Minibinder design against an S1 motif domain-containing protein from Pseudoalteromonas

Target sequence: MKIQSNEIISVKVKSIEQYGVLVEADGYEGIVHIPNLSWNIYGVQKGMSNYFSIGDILDAMVLDSSTVPFNASFKDAHQELSPWNKVSKYLINTIHKAKVVTRTDFGYFLELEKGLRVLLHNEKSIPEMSEGEIVSVKINSIDQEKKKIVVSYVFPENNSNKPQ

Starting binder: MDYSKLEVQNKIEDEEGGRFYFTARVEDARIYIILRKDGSPVYLSTEKNLDKEEIVKEVRKFIQ

Co-folded model of the target and the binder:
């Protein structure tokens, strides 16, 4: 059987590795790299063995069939699980709670909901935040094609500065 | 082994983690390697006993 790019195929999990999940289909060997494992990006990175077992039969989208191993994606085979399907419920300039996920050189990544990552750029007045902390953010922009949401930090209301 | 003939087959970027996931091959030997954006290695696995420094050197060329 030939394996073709952009097709969803049934694969068997052969091993779970630090770089991804090795699979097979019809005698062909494949790789699903860490970023392509799940729409639950942070959950799966914390414990791949909670999500995958050797011998599992799963659907995978073939990304590149010209190589051995072929390159595939479990995430792209399950677009119905994408949090982006309902992203239109989030409106520009509205305020939402988000959970701090990680600090980077250019700011913080947070989650509005499981798998819906947002970027808070460095600003000199934002507080230092810890992983797991819930903060308020305002949506500045949404780019659905690039799957990018940029937010700004919303300070808690401070009535002491405006006693009137 | 002529590492100048190393072929990068796939490159997947994890922008948040600042990492690139590569599959590569030199002759018949498969290579799985994770590099940071600055080219420093996080993880390297090979099918054969290959020179890790030469692999990292060659794969760094594909970060840009």
């Amino acid at each position: 059987m030939k394996i073709q790019s952009n097709e969803i195929i049934s694969v068997k999990v052969k091993s779970i590795e630090q770089y991804g999940v090795l699979v097979e289909a019809d005698g062909y060997e494949g790789i699903v790299h860490i970023p392509n494992l799940s729409w639950n990006i942070y959950g799966v990175q914390k414990g791949m063995s909670n999500y995958f077992s050797i011998g599992d039969i799963l659907d995978a989208m073939v990304l590149d069939s010209s190589t051995v191993p072929f390159n595939a994606s479990f995430k792209d085979a399950h677009q119905e699980l994408s949090p982006w399907n309902k992203v239109s419920k989030y409106l520009i300039n509205t305020i939402h709670k988000a959970k701090v996920v990680t600090r980077t050189d250019f700011g913080y990544f947070l989650e509005l909901e499981k798998g819906l990552r947002v970027l808070l750029h460095n600003e000199k007045s934002i507080p230092e935040m810890s992983e797991g902390e819930i903060v308020s953010v305002k949506i500045n922009s949404i780019d659905q094609e690039k799957k990018k949401i940029v937010v700004s930090y919303v300070f808690p209301e401070n009535n002491s500065n405006k006693p009137q | 082994m002529d590492y100048s003939k190393l072929e990068v087959q796939n490159k997947i970027e994890d922008e948040e983690g600042g990492r690139f996931y590569f599959t590569a091959r030199v002759e018949d030997a498969r290579i799985y390697i994770i590099l940071r954006k600055d080219g420093s290695p996080v993880y390297l696995s090979t099918e054969k006993n290959l020179d890790k420094e030469e692999i990292v050197k060659e794969v760094r060329k594909f970060i840009q």

The structures described here are predictions, and every effect on binding is computed from them rather than measured.

1. The I12V/Y21R mutant has much weaker predicted binding than the starting design. Binder I12, on the first strand, packs against target H33 and P35, while binder Y21, on the second, covers target H33, I34 and P35. The mutant has no reliable placement on the target. Shortening one side chain and exchanging a ring for a flexible, charged one may undermine this shared patch, but the effects cannot be separated.

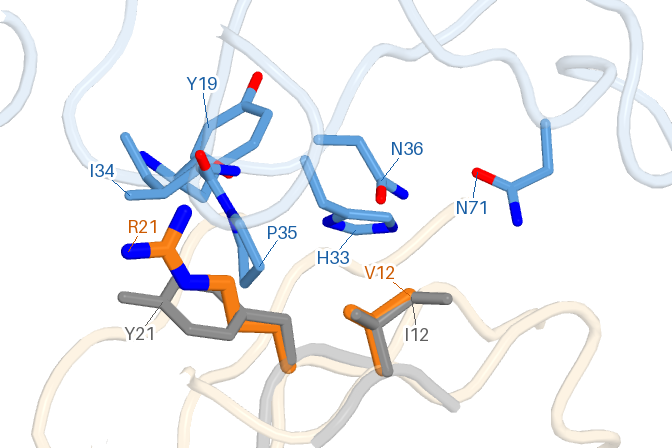
I12V/Y21R overlaid on the starting pose near target H33, I34 and P35, with old side chains gray, new ones orange and target residues blue. Dashes in these pictures mark polar contacts in a single prediction; only those that persist from model to model count as bonds in the text.

2. With N10F, predicted binding is far weaker. In the starting design, which remains the working design, N10 on the first strand hydrogen-bonds to target D64 and rests against target N71. Phenylalanine cannot make that bond, and the model finds no dependable pose in which the ring makes up for it.

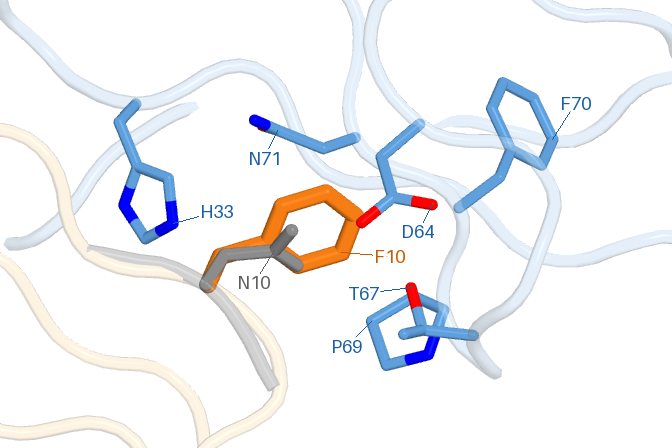
N10F overlaid on the starting pose near target D64, P69 and N71.

3. D14T also weakens predicted binding sharply, leaving the binder's position uncertain. Binder D14, on the first strand, only grazes target P35 and Q45, so its contacts do not explain a loss this large. The replacement removes a negative charge and adds a branch next to the backbone, either of which might matter indirectly.

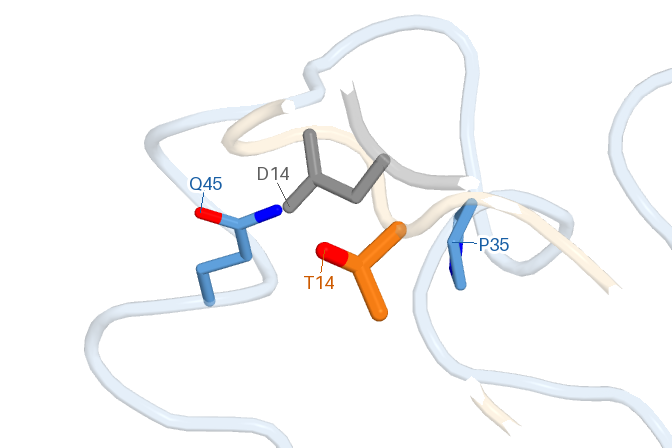
D14T overlaid on the starting pose beside target P35 and Q45.

4. Predicted binding is much weaker for E16Q/F22W. From a binder loop, E16 forms a salt bridge with target R117, hydrogen-bonds to target Y42 and packs against those residues and F109. Binder F22, on the second strand, just brushes target H33. No trustworthy complex emerges. Glutamine keeps the shape of glutamate without its charge, so loss of the salt bridge is a plausible cause, though the bulkier tryptophan could contribute.

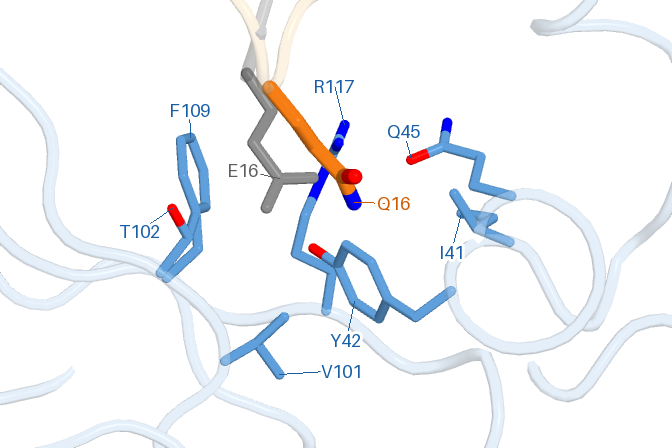
E16Q overlaid on the starting pose near target Y42, F109 and R117.

5. R25K/R30D gives far weaker predicted binding. Binder R25, on the second strand, hydrogen-bonds to the backbone of target V68, and binder R30, on the third, forms a salt bridge with target E29 and lies against target P69. Lysine stays positive but has less reach, while aspartate would bring a like charge toward E29. Either change might explain why the mutant cannot be placed with confidence.

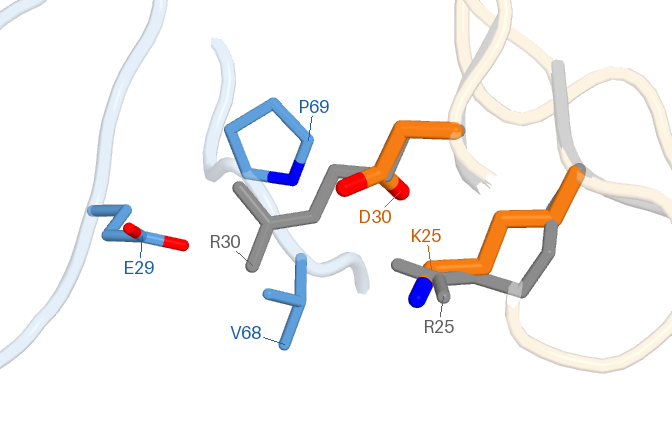
R25K/R30D overlaid on the starting pose near target E29, V68 and P69.

6. The R30H/S45F mutant is predicted to bind much more weakly, and its pose is unresolved. Histidine is shorter than arginine and mostly neutral, making it an unlikely substitute in the salt bridge to target E29. Binder S45, on the fourth strand, sits at the fringe of target Y19, where a large ring may or may not fit. Neither replacement can be blamed alone.

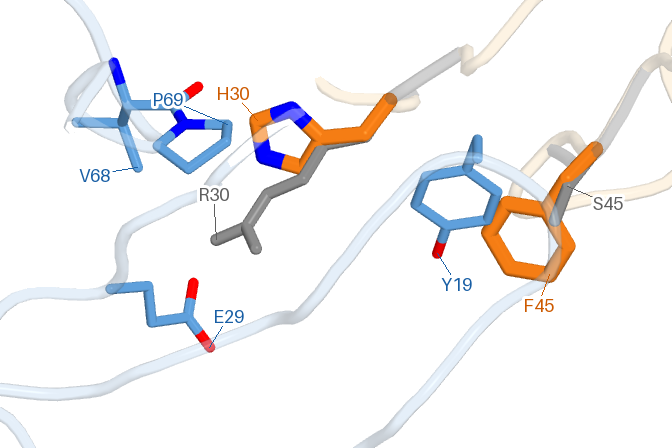
R30H/S45F overlaid on the starting pose near target Y19, E29 and P69.

7. For Y21R/Y43M, predicted binding is again far weaker. The mutant gives up the binder ring that covers target H33, I34 and P35, along with the fourth-strand ring that packs against target Q18 and Y19. Arginine and methionine are long and flexible, and may be poor substitutes for broad aromatic faces. With no credible pose, their own contacts are unknown.

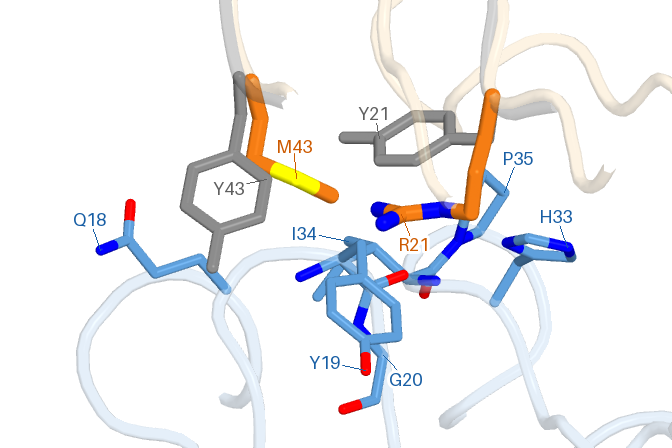
Y21R/Y43M overlaid on the starting pose near target Q18, Y19, H33, I34 and P35.

8. I34Y makes predicted binding much weaker. The binder's I34, on the third strand, packs against target Y19, which also contacts binder Y32 and Y43. The model is unsure how the mutant sits. A compact hydrophobic side chain appears to suit this spot, and another large ring may crowd it.

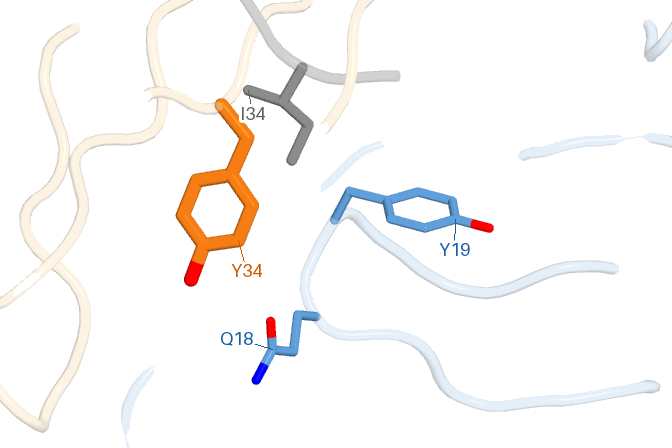
I34Y beside target Q18 and Y19.

9. D14V/E16A leaves predicted binding far weaker, with no well-defined complex. Alanine can neither pair with target R117 nor hydrogen-bond to target Y42, and it offers little surface to target F109. That loss is an obvious suspect. However, valine also replaces binder D14 near target P35 and Q45, and the similarly branched threonine was enough by itself to cause a large drop.

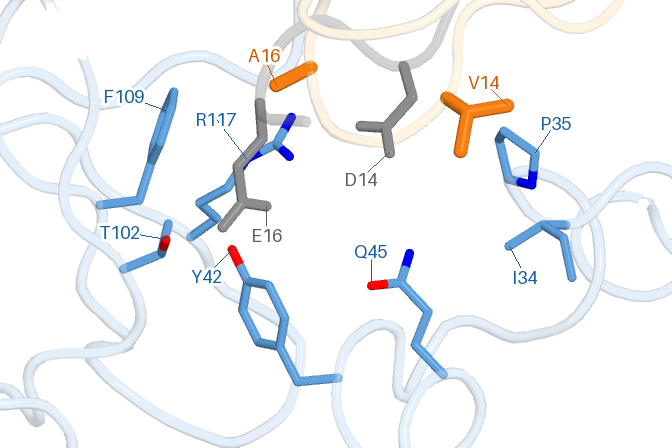
D14V/E16A overlaid on the starting pose near target P35, Y42, Q45, F109 and R117.

10. Predicted binding is much weaker with Y21M/R30H. Methionine keeps binder position 21 hydrophobic but lacks the flat face that lay over target H33, I34 and P35, and histidine probably forfeits the salt bridge to target E29. Because separate parts of the interface change together and the resulting pose is unreliable, the cost of each is unknown.

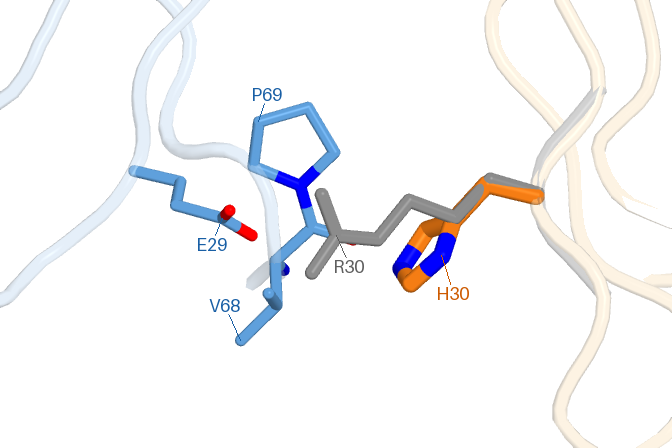
R30H overlaid on the starting pose near target E29, V68 and P69.

11. Y21N is far weaker in predicted binding and has no convincing docked position. This mutant isolates position 21. A small polar amide cannot cover target H33, I34 and P35 as tyrosine does. The result suggests that the ring matters in its own right, consistent with the paired mutants that placed arginine or methionine here.

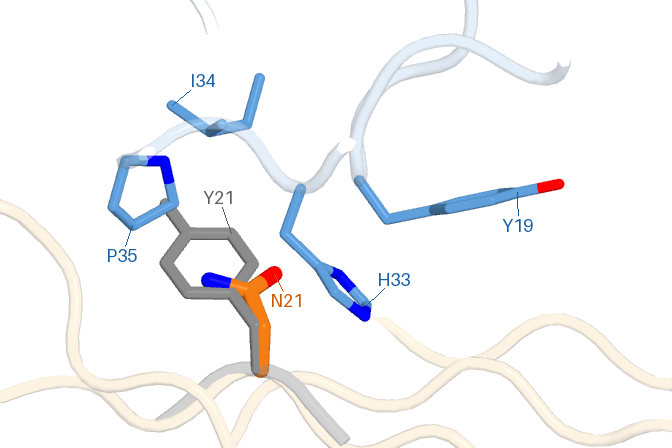
Y21N overlaid on the starting pose near target H33, I34 and P35.

12. With N10Q, predicted binding becomes much weaker. Glutamine retains the amide that binder N10 uses to hydrogen-bond to target D64, but carries it one carbon farther out. That may misplace it against target D64 and N71, although the pose is too uncertain to tell. Similar chemistry is not enough here, and the working design is still the starting sequence.

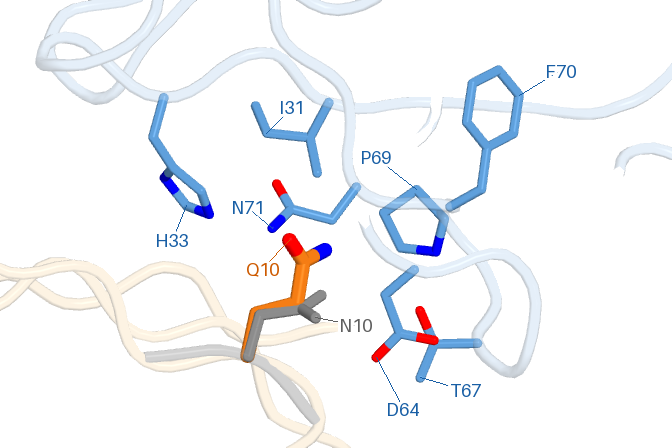
N10Q overlaid on the starting pose near target D64, T67 and N71.

13. The I12T mutant has much stronger predicted binding. Threonine keeps the packing that isoleucine made against target H33 and P35 and adds a hydrogen bond to H33. Its branched shape suits a strand, and its hydroxyl gives the histidine a polar partner, which probably accounts for the gain. Elsewhere, binder N10 gains a hydrogen bond to target T67, and binder Y32 loses its packing against target P69. This mutant becomes the working design.

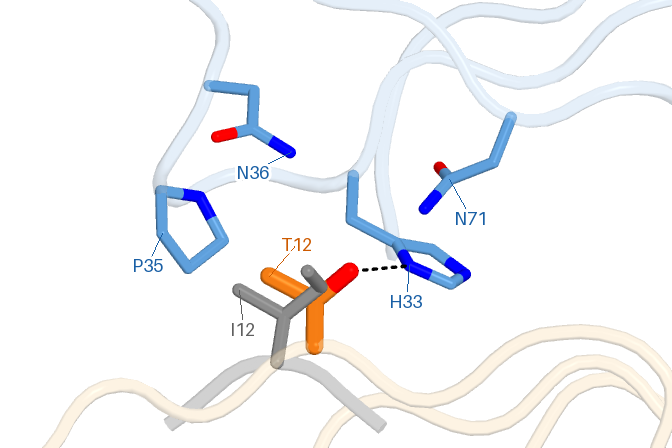
I12T beside target H33, P35 and N36.

14. Adding E13L/I34D makes predicted binding far weaker than that of the working design. Binder position 13, on the first strand, only skims target P35 whether it holds glutamate or leucine. At binder position 34, isoleucine's packing against target Y19 dwindles to a marginal touch with aspartate. A short, charged side chain is a poor match for an aromatic face, making this the likelier cause, though E13L is not tested separately.

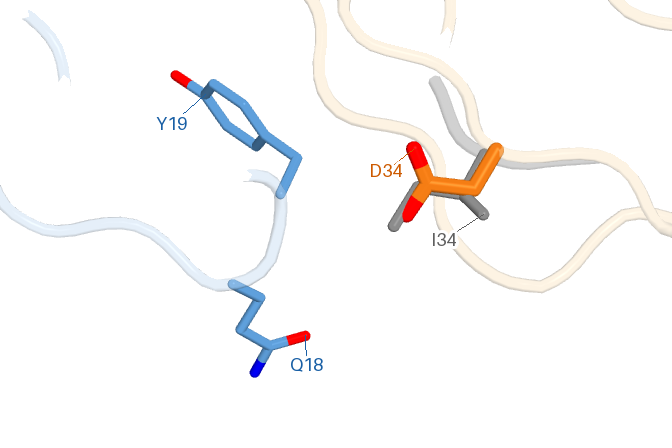
I34D beside target Q18 and Y19.

15. For I34M/Y43Q, predicted binding is weaker. Binder I34 packs against target Y19, and binder Y43 against target Q18 and Y19, whereas the methionine and glutamine make only glancing contact with these residues. The more flexible side chains seem to hold this target loop less snugly. Their separate shares are unclear, and the working design keeps I34 and Y43.

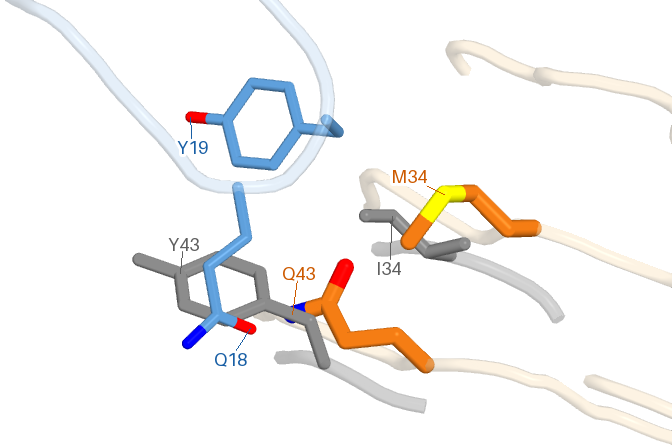
I34M/Y43Q beside target Q18 and Y19.

16. N10F, now made alongside T12, gives much weaker predicted binding. In the working design, N10 hydrogen-bonds to target T67 and packs against target N71. In the mutant the binder shifts on the target, and F10 makes no consistent contact with it. The polar contact is therefore lost without any packing in return.

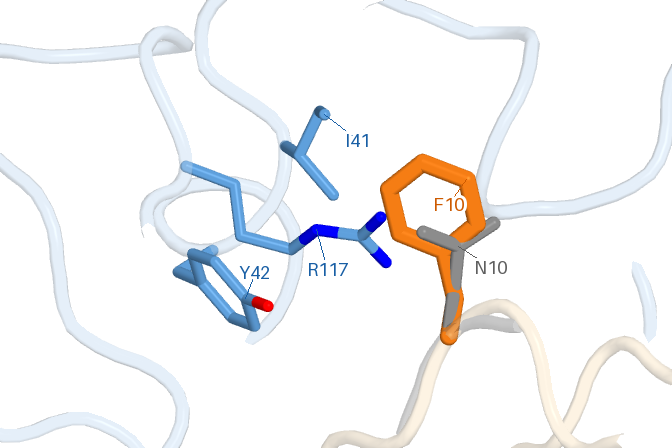
N10F with the previous binder overlaid on the mutant's pose, showing target I41, Y42 and R117.

17. Predicted binding is stronger with Q9L/N10F. On the first strand, L9 keeps the packing that Q9 made against target T67 but gives up its hydrogen bond to the backbone of target V68. F10 exchanges the hydrogen bond to T67 for broad packing against target I31, D64, P69, F70 and N71. Binder Y32 and S45 gain packing against target I31 and Y19, respectively, while binder T23 loses it against target P69. Since Q9L is the only difference from the previous mutant, leucine appears to let the ring settle here, perhaps by releasing the tie to V68. Q9L alone is untested, and both replacements enter the working design.

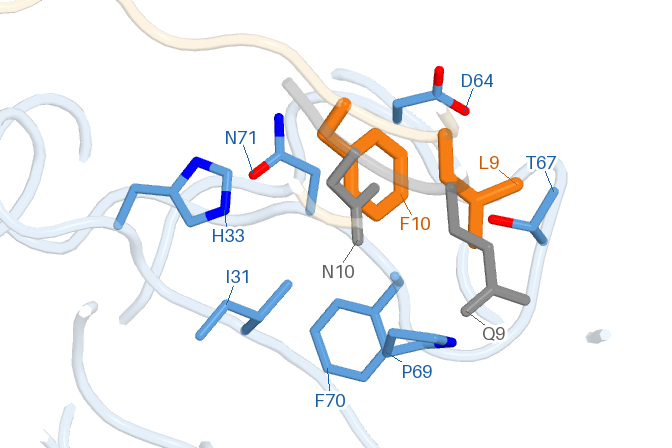
Q9L/N10F near target I31, D64, T67, P69, F70 and N71.

The best design overall is Q9L/N10F/I12T, with a confidently modelled interface and much stronger predicted binding than the starting design.

Final binder: MDYSKLEVLFKTEDEEGGRFYFTARVEDARIYIILRKDGSPVYLSTEKNLDKEEIVKEVRKFIQ

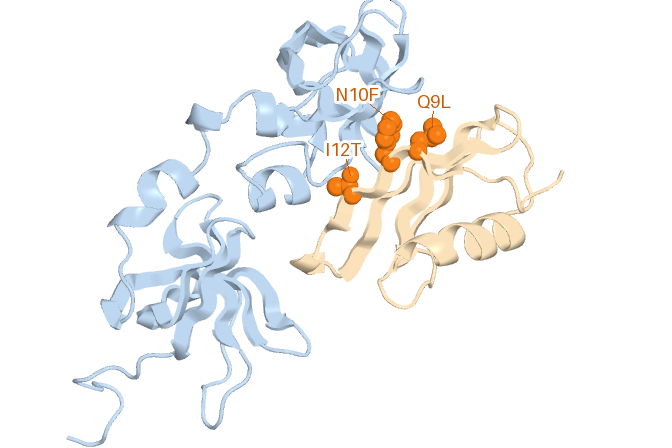
The final complex, with the target pale blue, the binder pale orange and side chains that differ from the start shown as orange spheres.

The predictions favor a binder that combines hydrophobic packing with a few well-placed polar groups. Target H33 and P35 are best served by a small, branched hydrogen-bonding residue at binder position 12 and an aromatic ring at 21, with binder T23 also hydrogen-bonding to H33. The target surface around I31, P69 and F70 takes phenylalanine at binder position 10, provided that leucine occupies position 9, against target T67. Target Y19 favors close packing from binder Y21, Y32, I34 and Y43, with S45 alongside.

The modelled interface also pairs binder E16 with target R117 and binder R30 with target E29. Keeping these charges is the safer choice, although each was only replaced together with another residue. The predictions argue against removing the ring at 21, putting a bulky or charged side chain at 34, lengthening N10 to glutamine, or introducing F10 while Q9 remains. They also favor leaving binder D14 in place, despite how little it touches the target.